Substitutions in an antibody against a Sporocytophaga protein

The binder covers a surface of strands and neighbouring loops on the gliding motility-associated C-terminal domain-containing protein from Sporocytophaga sp. This surface mixes hydrophobic side chains with polar and charged ones. All structures and binding changes described here are computed predictions, not observations.

Target sequence: ILTNLEGGLVFKPSNPAPNNVFKITVPNLSNTKLEVLNASGVTVYPESTFLQWDGKDTNGEACANGTYRFNIKVNGTVIYQGQLILKRM

Starting antibody Fv: VH: EVQLVQSGAEVKKPGESLRISCKGSGYTFTNYNIEWVRQMPGKGLEWMGDIDPFNSKTNYSPSFQGHVTISADKSISTAYLQWSSLKASDTAMYYCARINFGHGRVADYWGQGTLVTVSS VL: DIVMTQTPLSLPVTPGEPASISCKSSQSLYLEFFEKDLLTWYLQKPGQSPQLLIYWASKRASGVPDRFSGSGSGTDFTLKISRVEAEDVGVYYCQNRYDSPSTFGQGTKLEIK

Numbering runs sequentially along each chain shown. Each variant is made from the running best and compared with it.

Problem: What does heavy-chain Phe101→Trp do in CDR-H3?

Solution: It is expected to reduce affinity sharply. Like phenylalanine, tryptophan rests against target Val78, Ile79, Tyr80 and Gln81, and it adds a hydrogen bond to Gln81. These contacts do not explain the loss, though the larger ring may fit poorly. Phe101 stays.

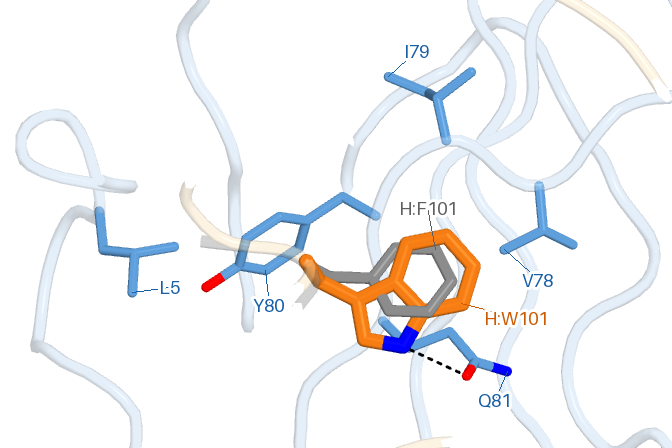
Heavy-chain Phe101→Trp beside target Val78 to Gln81, with the old side chain gray, the new one orange and target residues blue. The close-ups each come from a single predicted structure, whose polar contacts are dashed; the text goes by what most predictions agree on, which may be fewer bonds.

Problem: How does light-chain Tyr98→Trp fare in CDR-L3?

Solution: The predicted effect is neutral. Tyrosine only grazes target Thr77 and Ile79, and tryptophan merely extends that light touch to Asn75. Extra ring surface seems to offer little at this margin, and Tyr98 is kept.

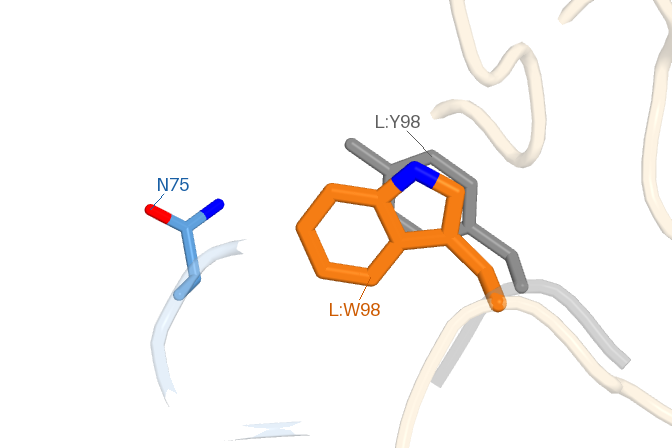
Light-chain Tyr98→Trp near target Asn75.

Problem: What follows from heavy-chain Asp52→Lys in CDR-H2?

Solution: The variant is far inferior by the score. Aspartate forms a salt bridge with target Arg69, whereas with lysine the model finds no reliable binding arrangement. Replacing an attractive charge pair with two positive charges is the likely cause. Asp52 remains.

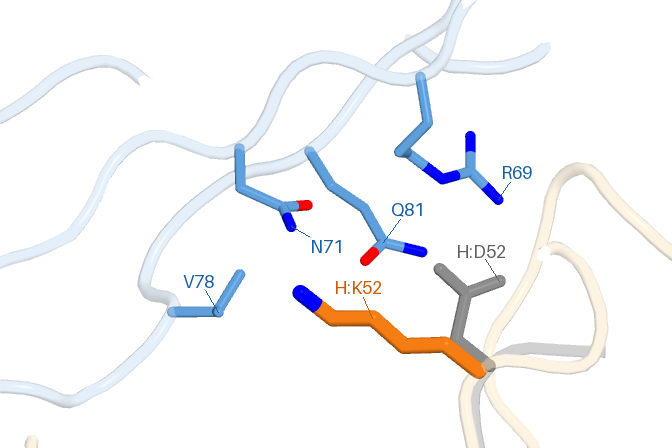
Heavy-chain Asp52→Lys, overlaid on the earlier design's pose, near target Arg69, Asn71, Val78 and Gln81.

Problem: Does heavy-chain Asn31→Asp in CDR-H1 make a difference?

Solution: Predicted affinity is essentially unchanged. Both side chains hydrogen-bond to target Gln83, so the similar shape apparently preserves the interaction and the charge adds little. Asn31 is retained.

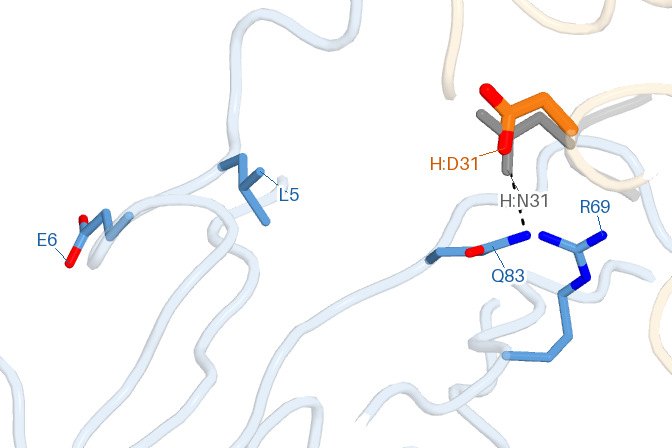
Heavy-chain Asn31→Asp near target Arg69 and Gln83.

Problem: What happens with heavy-chain Phe54→His in CDR-H2?

Solution: The predicted effect is strongly negative. Phenylalanine lies against target Asn38, Ala39, Thr67, Tyr68 and Arg69, but the histidine variant cannot be placed with confidence. A polar ring may be a poor match for the backbone and hydrocarbon portions of these residues. The substitution is dropped.

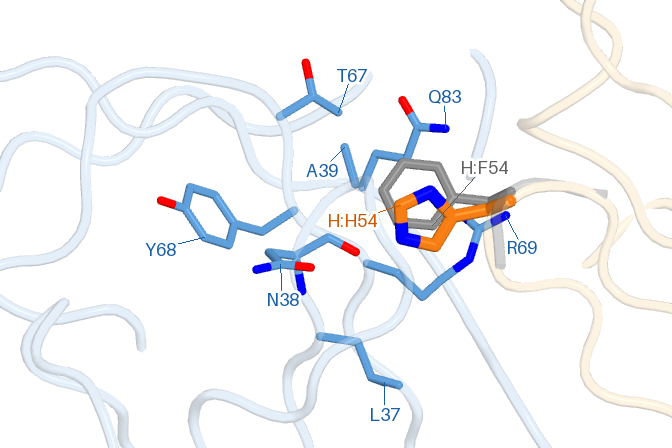
Heavy-chain Phe54→His, overlaid on the earlier design's pose, beside target Leu37 to Ala39 and Thr67 to Arg69.

Problem: What comes of light-chain Glu32→Arg in CDR-L1?

Solution: The two designs are about level by the score. Glutamate brushes target Leu29, while arginine settles against Asn28. Tolerance of a charge reversal suggests that this loop edge has no strong charge preference. Glu32 stays.

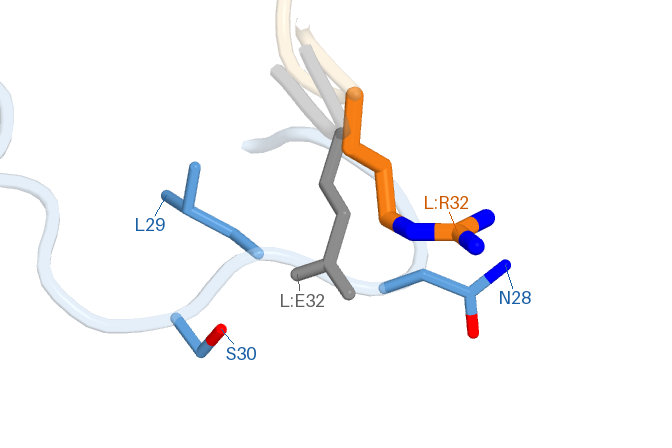
Light-chain Glu32→Arg beside target Asn28, Leu29 and Ser30.

Problem: How does heavy-chain Phe54→Val compare?

Solution: It is expected to leave affinity about the same. Of phenylalanine's broad patch, valine keeps only the contact with target Arg69. Taken with the histidine result, this suggests that nonpolar character matters more here than a ring. The running best is unchanged.

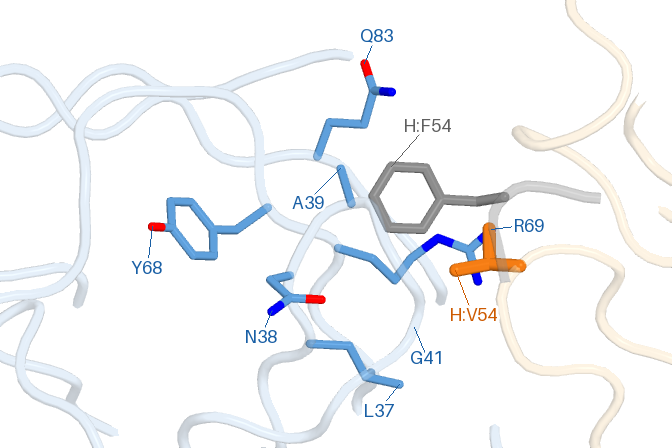
Heavy-chain Phe54→Val near target Asn38, Ala39, Tyr68 and Arg69.

Problem: What is the effect of heavy-chain Gly102→Asp in CDR-H3?

Solution: This variant is superior by the score. Glycine scarcely reaches target Tyr80, whereas aspartate hydrogen-bonds to it. A carboxylate is a good partner for a tyrosine hydroxyl, which plausibly explains the gain. Elsewhere, light-chain Phe33 trades contact with target Leu2 for Ile1. Asp102 is carried forward in the new running best.

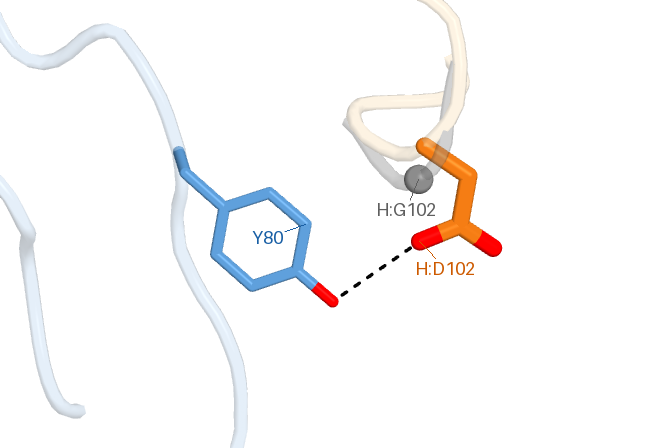
Heavy-chain Gly102→Asp beside target Tyr80.

Problem: Does light-chain Asp99→Thr in CDR-L3 change the prediction?

Solution: The predicted effect is negligible. A faint contact with target Thr77 becomes a hydrogen bond, and light-chain Phe34 gains packing against target Tyr80. However, the backbone of heavy-chain Thr30 loses its hydrogen bond to target Gln83, so the changes may cancel. Asp99 is kept.

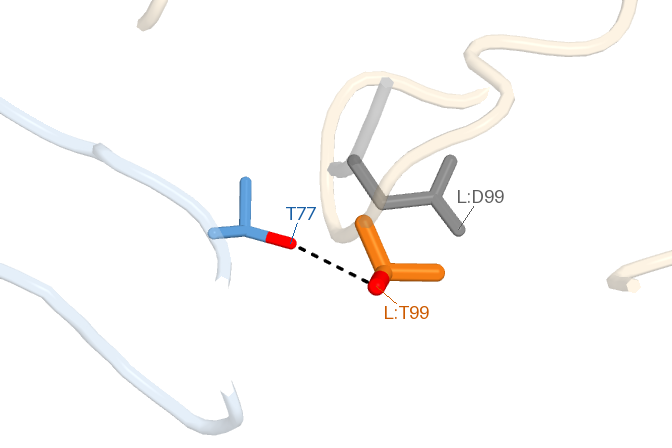
Light-chain Asp99→Thr beside target Thr77.

Problem: What does light-chain Phe34→Trp do in CDR-L1?

Solution: Expected affinity hardly moves. In the running best, phenylalanine only skims target Ile79 and Tyr80. Tryptophan packs against Tyr80, as does neighbouring light-chain Phe33 in this variant, but heavy-chain Asn33 loses its hydrogen bond to target Gln81. The added packing may just offset that loss. Phe34 remains.

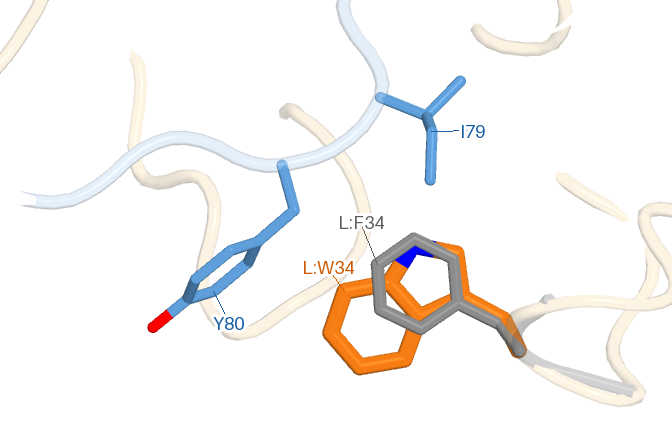
Light-chain Phe34→Trp near target Ile79 and Tyr80.

Problem: How does light-chain Phe33→Met fare in CDR-L1?

Solution: By the score, it is comparable to the running best. Methionine keeps phenylalanine's contacts with target Val26, Ile72 and Ile79 but gives up Ile1 and Thr32. A flexible nonpolar chain apparently covers the centre of this hydrophobic patch well enough. Phe33 is retained.

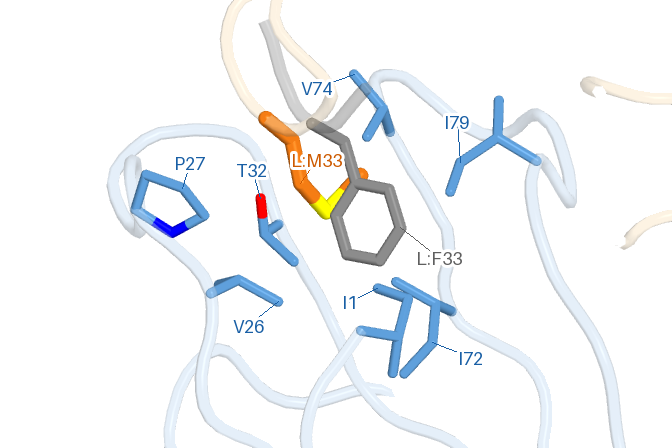
Light-chain Phe33→Met among target Ile1, Val26, Thr32, Ile72 and Ile79.

Problem: What results from light-chain Asp99→Ser?

Solution: No clear change in affinity is predicted. Serine, like aspartate, has only a glancing contact with target Thr77. Heavy-chain Thr30 loses its backbone hydrogen bond to target Gln83, and heavy-chain Phe54 loses contact with target Thr67 and Gln83, at no evident cost. Position 99 seems tolerant of small polar residues, and Asp99 stays.

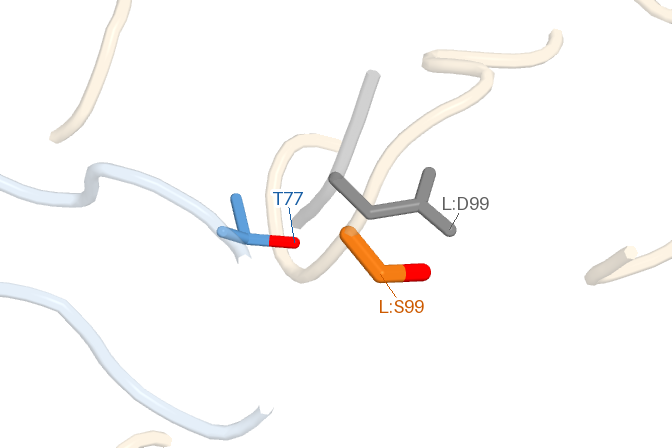
Light-chain Asp99→Ser beside target Thr77.

Problem: What happens with heavy-chain Arg105→Gly in CDR-H3?

Solution: A large reduction in affinity is expected. Arginine lightly touches target Thr77, Val78 and Ile79, and glycine makes no stable contact. Light-chain Asp99 gains a hydrogen bond to target Thr77, but heavy-chain Asp102 loses its bond to target Tyr80. Since arginine's own contacts are so slight, it may matter by supporting the shape of the loop, which glycine could loosen. Arg105 is kept.

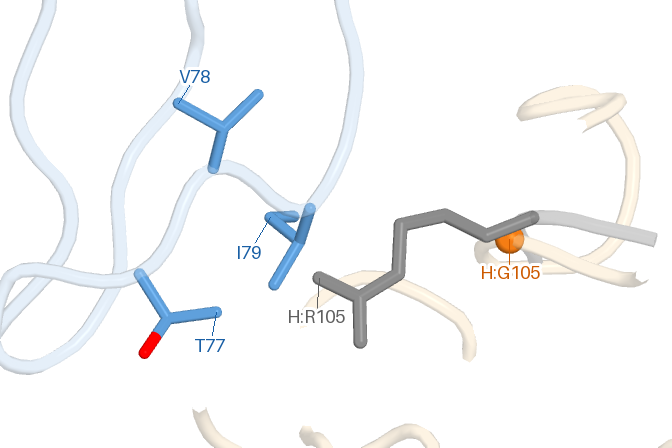
Heavy-chain Arg105→Gly near target Thr77, Val78 and Ile79.

Problem: What is the effect of heavy-chain Phe54→Leu?

Solution: It is expected to enhance affinity. Leucine keeps contact with target Arg69 and adds Gly41, giving up Asn38, Ala39, Thr67, Tyr68 and Gln83. Heavy-chain Asn55 now packs against target Leu37, heavy-chain framework Lys74 hydrogen-bonds to the backbone of target Ser40, and light-chain Phe34 packs against target Tyr80. The backbone bond from heavy-chain Thr30 to target Gln83 is lost. Leucine may let the binder settle more closely than phenylalanine does, while reaching further than valine and avoiding histidine's polarity. Leu54 joins Asp102 in the running best.

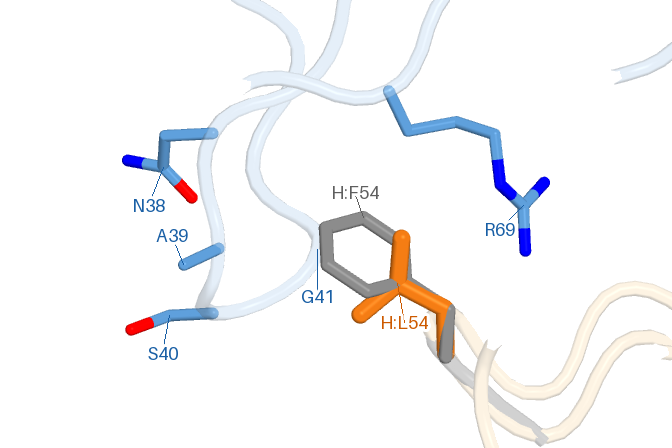
Heavy-chain Phe54→Leu, with the old binder overlaid on the new pose, beside target Asn38 to Gly41 and Arg69.

Problem: What follows from heavy-chain Asp52→Ile?

Solution: The predicted effect is strongly negative. The salt bridge to target Arg69 disappears, and isoleucine only brushes target Asn71, Val78 and Gln81. Hydrogen bonds from heavy-chain Asn31 to target Gln83 and from light-chain Glu32 to target Asn28 also go. Heavy-chain Arg105 gains packing on target Ile79, and the backbone of light-chain Ser100 bonds to target Thr77, evidently without compensating. As both lysine and isoleucine fare badly, the negative charge probably matters. Asp52 remains.

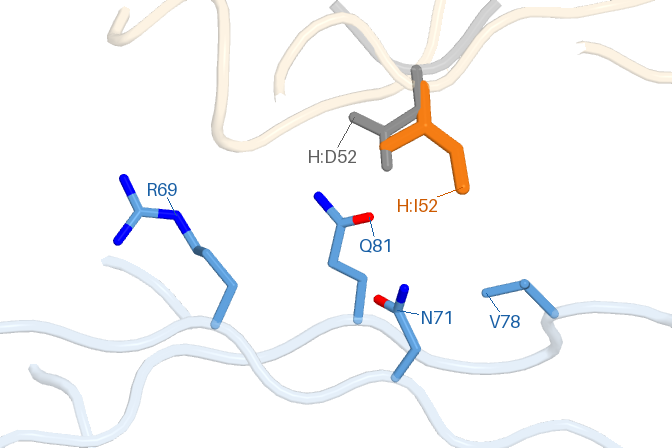
Heavy-chain Asp52→Ile near target Arg69, Asn71, Val78 and Gln81.

The overall best design carries heavy-chain Gly102→Asp and Phe54→Leu. It is far superior to the start by the score, and its interface is predicted with confidence.

Final sequences: VH: EVQLVQSGAEVKKPGESLRISCKGSGYTFTNYNIEWVRQMPGKGLEWMGDIDPLNSKTNYSPSFQGHVTISADKSISTAYLQWSSLKASDTAMYYCARINFDHGRVADYWGQGTLVTVSS VL: DIVMTQTPLSLPVTPGEPASISCKSSQSLYLEFFEKDLLTWYLQKPGQSPQLLIYWASKRASGVPDRFSGSGSGTDFTLKISRVEAEDVGVYYCQNRYDSPSTFGQGTKLEIK

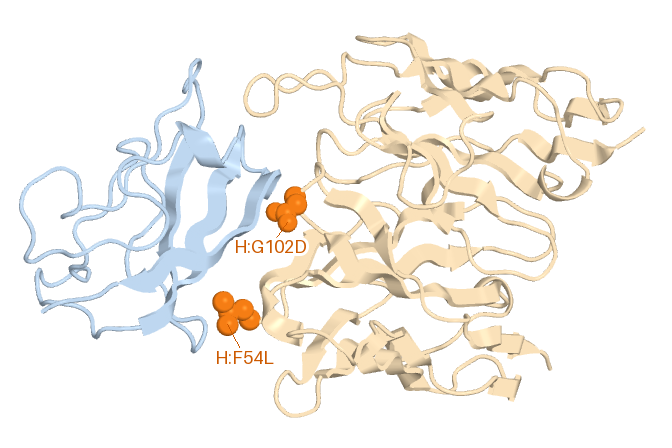
The final complex, with the target pale blue, the binder pale orange and the side chains that differ from the start as orange spheres.

Against this target, the predictions favor aspartate at heavy-chain 52 to pair with target Arg69, and a medium-sized nonpolar leucine at heavy-chain 54 beside target Gly41 and Arg69. In CDR-H3 they favor Phe101 along target Val78 to Gln81, Asp102 bonding to target Tyr80, and keeping Arg105. Polar heavy-chain residues 31 and 33 supply hydrogen bonds to target Gln83 and Gln81, respectively. Hydrophobic light-chain residues 31, 33 and 34 cover the patch around target Ile79, where methionine at 33 and tryptophan at 34 are tolerated. The substitutions tried at light-chain 32, 98 and 99 make little difference.

The predictions argue against lysine or isoleucine at heavy-chain 52, histidine at 54, tryptophan at 101 and glycine at 105. An added contact alone is no assurance of higher predicted affinity, so each substitution needs judging across the whole interface.